Side-chain swaps in a minibinder against a bacterial globin

The target was a globin from Alphaproteobacteria, possibly a single domain of a larger protein. Its binding site was formed mostly by helices, with some adjoining loops, and was rich in aromatic residues and methionines.

Target sequence: MTTTPRTPYQALGGAETFRRITDRFYDLMESEPEFAELRAMHAPDLTPMRGALASFLGGWAGGPREWFDANPGRCMFSVHGDFPISADTAGQWADAMERAIAEEDIENADLAAQLSERLTTMARGMAKVPA

The binder was a 76-residue design with three helices, which started as: HPTPEQRRRRMMRRMMMRRMLRRMMRRAAEQAGISDEDLDEIIEMMLDMVDLDSEDYEDQAERLGFFFIFFVQNLQ

All structures and binding outcomes here were computed, so treat them as informed guesses and not as measurements.

In the starting model, the binder's third helix lay along the site, while its second helix rested against target residues T121, M122, G125 and M126. Each variant was built from the best design so far, the current lead, and compared with it.

The first variant swapped F to A at position 66, N to H at 74 and L to M at 75, and was predicted to bind on par with the current lead. All were on the third helix. A66 still touched target F68, H74 added target W67 to the existing contact with M49, and M75 traded target I85 for L38, M41, T89 and W93. Binder Q76 lost target F77. Gains and losses may have cancelled, and the starting design stayed.

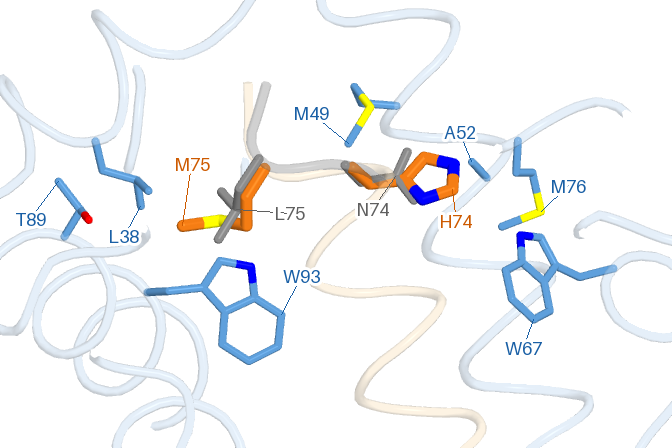
L to M at 75 and N to H at 74 near target L38, M49, W67 and W93, with old side chains gray, new ones orange and target residues blue. The close-ups each come from a single predicted structure, whose polar contacts are dashed; the discussion ignores those that don't recur across predictions.

Swapping F to M at position 66 and F to L at 71 seemed to leave predicted affinity lower. On the third helix, F66 had touched target F68, and F71 had nestled among target I85, W93, A123 and M126. The variant could not be placed reliably and was dropped. Leucine may have underfilled the pocket around position 71, though that swap was not tested alone.

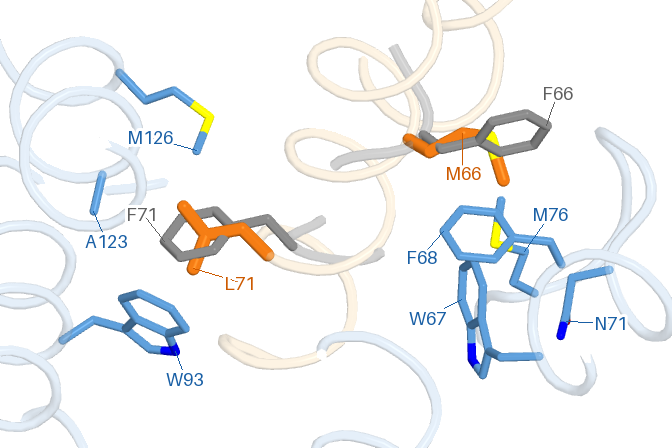
F to L at 71 and F to M at 66, with target F68, W93, A123 and M126.

After swaps of I to D at position 34, M to F at 46, F to T at 67 and Q to S at 76, computed affinity was lower. Loop residue I34 had made no lasting contact, M46 on the second helix had grazed target M122, and terminal Q76 had touched target F77 and F83. F67, on the third helix, had been surrounded by target F56, W93, L119, M122, A123 and M126. That made the small, polar threonine the main suspect, but there was no dependable model to check.

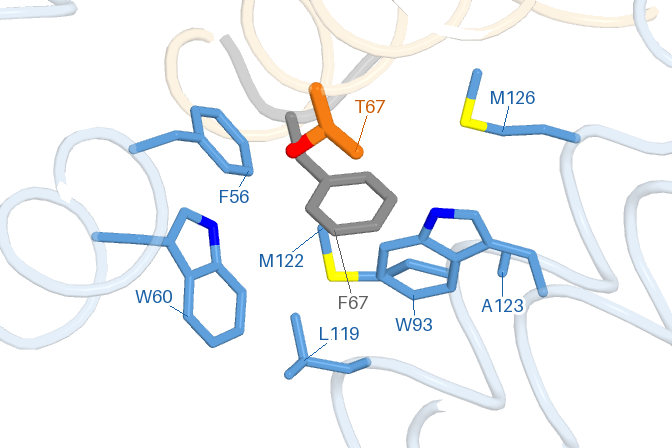
F to T at 67, with target F56, W93, L119, M122 and M126.

Introducing M to Y at position 45, F to I at 67, F to I at 68 and V to P at 72 decreased predicted affinity. M45, on the second helix, had lain against target G125, while binder F68 and V72 on the third had met target M126 and F77 respectively. No clear binding mode emerged. Losing the rings at 67 and 68 could explain this, as could proline, which interrupts a helix's backbone hydrogen bonds.

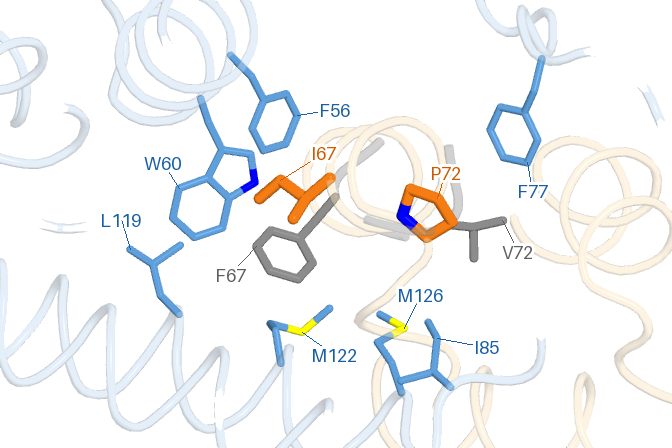
F to I at 67 and V to P at 72, overlaid on the earlier design's pose, with target F56, F77, M122 and M126.

Changing Q to T at position 31 and F to D at 70 was a predicted setback. Q31, on the first helix, had only brushed target F77 and V79, whereas F70 on the third had pressed into target A52, L53, F56 and W67. The variant's placement was uncertain, but burying a carboxylate among nonpolar groups is generally costly, so aspartate was the likelier cause.

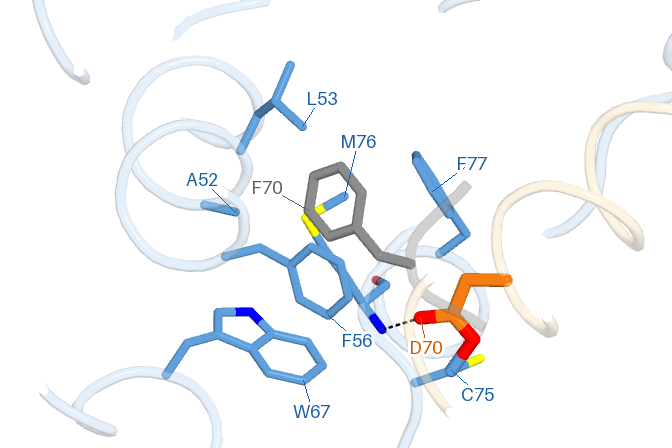
F to D at 70, with target A52, L53, F56 and W67.

Next to the current lead, the variant with L to N at position 64 was predicted to bind better. This third-helix residue kept its contact with target M122 and gained a hydrogen bond to target W60. Asparagine is close to leucine in size, and its amide apparently supplied a polar partner that leucine could not. Elsewhere, binder M45 reached target M122, and binder E62 formed a salt bridge with target R65. The swap was carried forward.

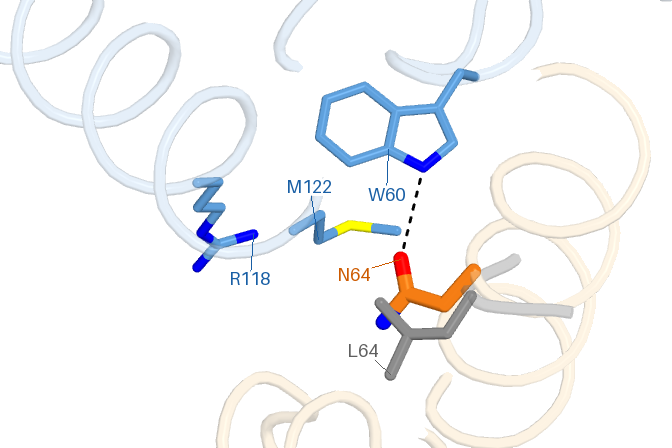
L to N at 64, with target W60, R118 and M122.

With R to A at position 27 and M to L at 46, the binder was modelled as tighter than the current lead, and both swaps were kept. Position 27, on the first helix, had no stable contact in either form, and position 46 leaned on target M122 in both. The contacts did not explain the gain, although the less flexible leucine may have been cheaper to hold in place.

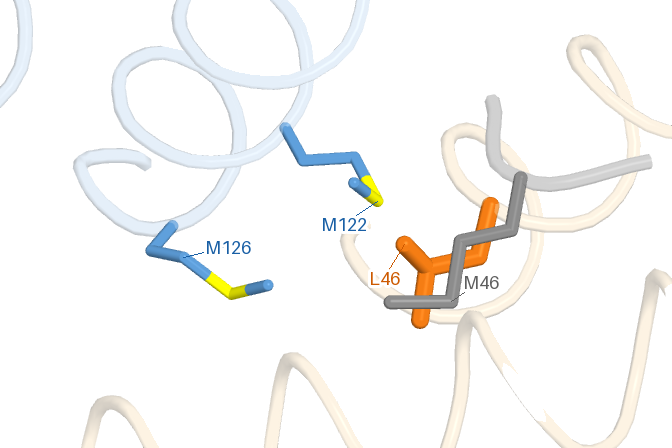
M to L at 46, with target M122 and M126.

It seemed that swapping F to Y at position 67, F to I at 70, L to R at 75 and Q to G at 76 left predicted affinity far lower. F67 and F70 had occupied their hydrophobic pockets, L75 had touched target I85, and Q76 had only skimmed the surface. No trustworthy complex was obtained. An added hydroxyl, a lost ring and a new charge could each have suited this greasy site poorly.

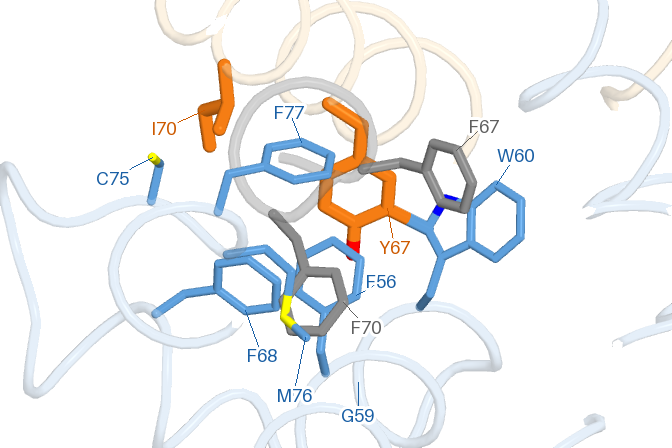
F to Y at 67 and F to I at 70, with target F56, W60, F68 and M76.

After A to I at position 32, R to G at 63, F to G at 70 and F to Y at 71, expected affinity was far lower. A32, on the first helix, had been at the fringe of the interface, but R63 on the third had lain against target W60 and hydrogen-bonded to its backbone. The glycines removed that side chain and the F70 ring, and may also have loosened the helix, while tyrosine added a hydroxyl where the surroundings had been nonpolar. Without a reliable structure, these remained guesses.

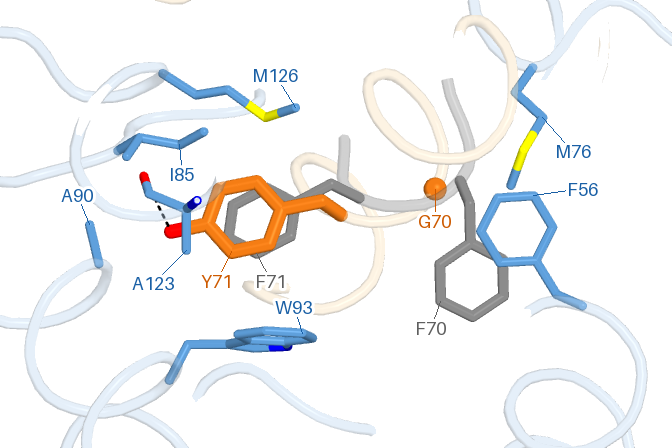
F to Y at 71 and F to G at 70, with target F56, I85, A90 and W93.

Introducing A to R at position 27, A to V at 28 and N to H at 74 increased predicted affinity, and this became the current lead. Neither the restored R27 nor its neighbour V28 held a consistent target contact. H74 kept target M49 and again reached W67, and binder Q73 regained target C75. An imidazole against tryptophan was a plausible benefit, but H74 had also appeared in the neutral first variant and was never tried alone.

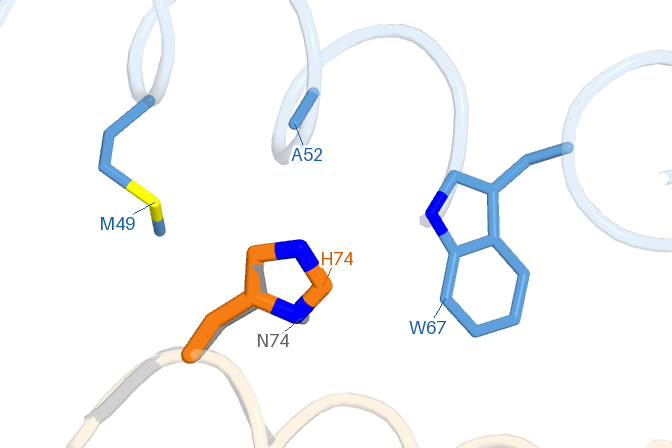
N to H at 74, with target M49, A52 and W67.

Swapping M to F at binder position 49 was a setback in the predictions. The second-helix methionine had touched target R118, T121 and M122, with a backbone hydrogen bond to R118. Phenylalanine kept those neighbours but lost the bond, perhaps because the rigid ring shifted the local fit. Binder Q73 also exchanged its contact with target C75 for a hydrogen bond to the backbone of target R74. Methionine stayed.

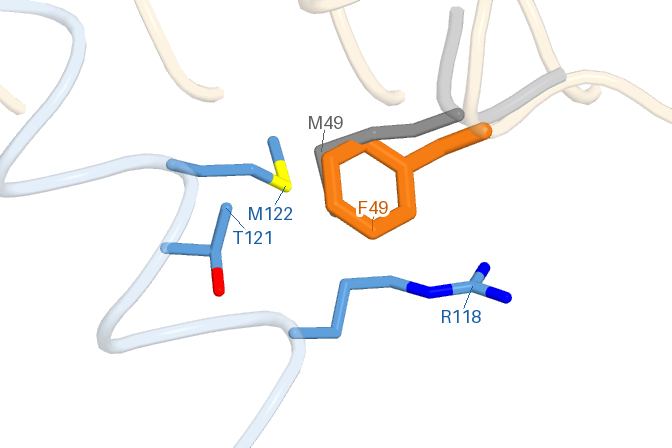
M to F at 49, with target R118, T121 and M122.

Compared with the current lead, the variant with T to S at position 3, F to G at 66, I to H at 69 and L to M at 75 was computed to bind better, and all four swaps were adopted. Loop position 3 had no regular target contact, and third-helix position 69 remained marginal. G66 largely gave up the packing against target W67, F68 and P72, and binder Q73 lost target C75. However, where L75 had met only target W93, M75 also reached L38, M41 and T89. Its longer, flexible chain may have filled that recess better, although similar contacts had brought no net gain in the first variant.

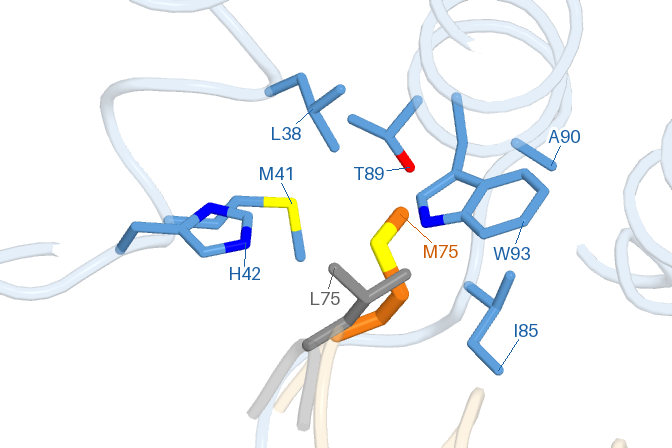
L to M at 75, with target L38, M41, T89 and W93.

With V to W at position 28, the binder was modelled as much looser than the current lead. By now V28 rested on target M76. Tryptophan touched target C75 instead, while binder H69 gained contacts with target W67 and N71, and binder Q73 hydrogen-bonded to N71. The bulky indole may have disturbed the fit beside the first helix, and the added contacts evidently did not compensate.

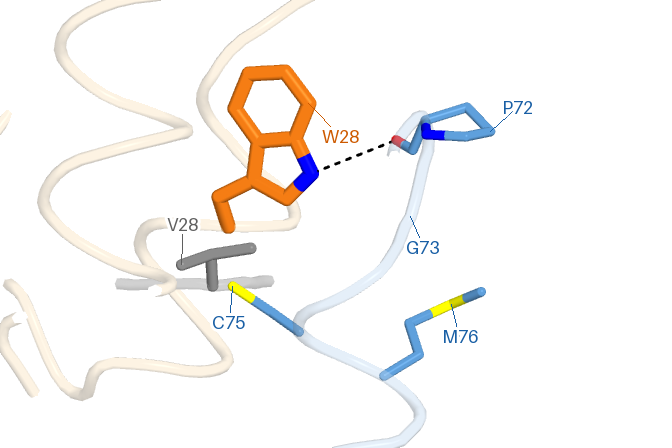
V to W at 28, with target P72, G73, C75 and M76.

Swapping I to V at position 42 and Q to W at 76 appeared to leave predicted affinity much lower. On the second helix, V42 still touched target M126, and at the terminus W76 added target G81 and D82 to the contact with F83. Nothing in those contacts accounted for so large a drop, and either swap could have been responsible.

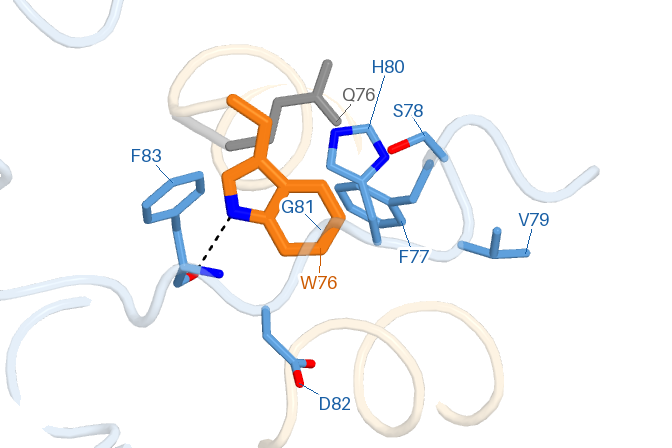
Q to W at 76, with target G81, D82 and F83.

After E to Q at position 41, F to K at 70 and F to Y at 71, computed affinity was far lower. E41, on the second helix, had no persistent target partner, whereas both phenylalanines had sat in hydrophobic pockets. The variant found no convincing placement. As with the earlier D70 and Y71, charge or extra polarity was probably unwelcome there.

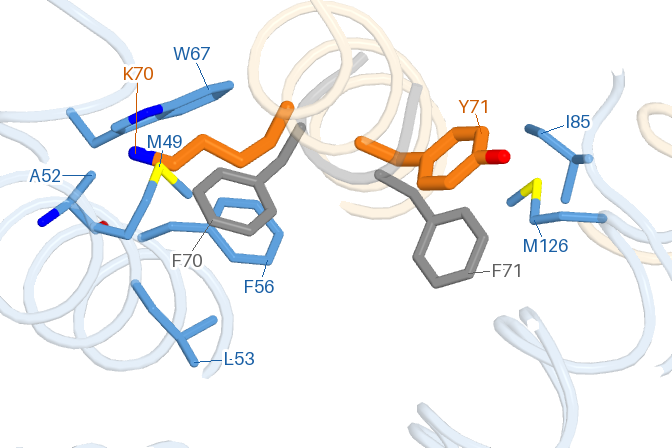
F to Y at 71 and F to K at 70, overlaid on the earlier design's pose, with target L53, F56, W67, I85 and M126.

Introducing F to W at position 70 and M to I at 75 sharply decreased predicted affinity. W70 kept target L53, F56 and W67 but exchanged A52 for M49, and the shorter, branched I75 kept target L38 and W93 but lost M41 and T89. Both replacements were hydrophobic, which suggested that shape also mattered at one or both positions.

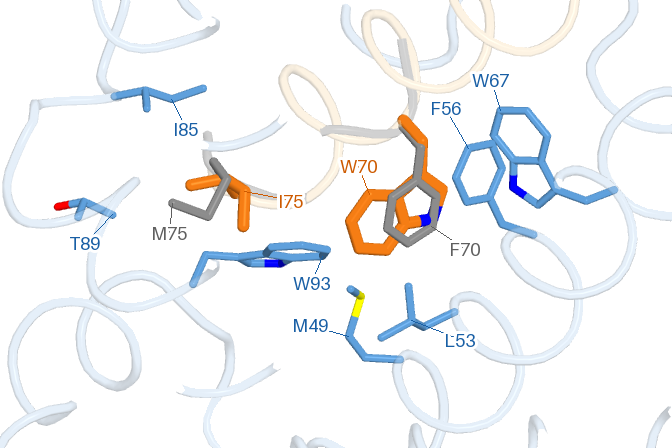
F to W at 70 and M to I at 75, with target M49, F56, W67, T89 and W93.

Changing M to L at position 45 was predicted to be a wash. Leucine held on to target M122 and traded G125 for T121, while binder V28 picked up target F77. This spot seemed to accept either medium-sized hydrophobic residue, and the current lead was retained.

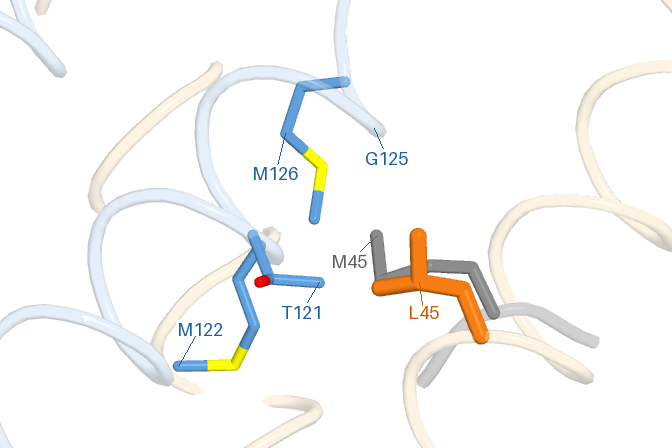
M to L at 45, with target T121, M122, G125 and M126.

The best design overall carried S3, V28, L46, N64, G66, H69, H74 and M75, and was predicted to bind far better than the start, with a confidently modelled interface.

Final sequence: HPSPEQRRRRMMRRMMMRRMLRRMMRRVAEQAGISDEDLDEIIEMLLDMVDLDSEDYEDQAERNGGFFHFFVQHMQ

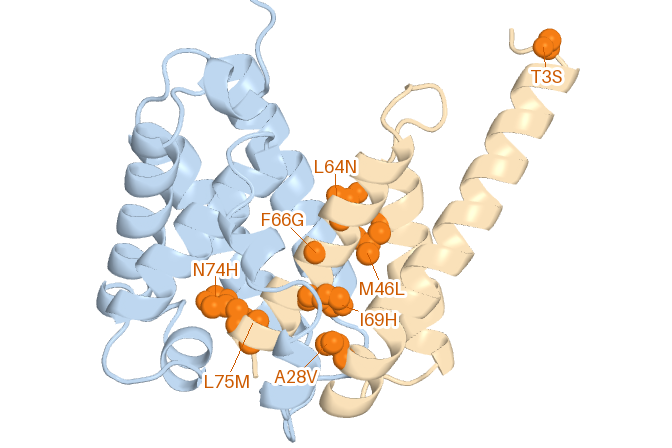
The whole final complex, with the target pale blue, the binder pale orange and the side chains that differ from the start as orange spheres.

The predictions favored a hydrophobic core on the binder's third helix, with F67 against target F56, W93 and L119, F70 against target A52, L53 and W67, and F71 against target I85, A90 and W93. Every variant that altered one of these rings fared worse, though always alongside other swaps. Histidine at 74 and methionine at 75 extended this patch in winning combinations, and position 66 did not need a ring.

Beside the core, the models favored polar partners. Asparagine at 64, hydrogen-bonded to target W60, was the only swap shown to help on its own. Binder R63 also engaged W60, and binder D59 and E62 paired with target R65. On the second helix, medium-sized hydrophobic residues at 42, 45, 46 and 49 covered the target stretch from R118 to M126. The predictions argued against charged, polar or reshaped side chains at 67, 70 and 71, and against bulky aromatics at 28, 49 and possibly 76.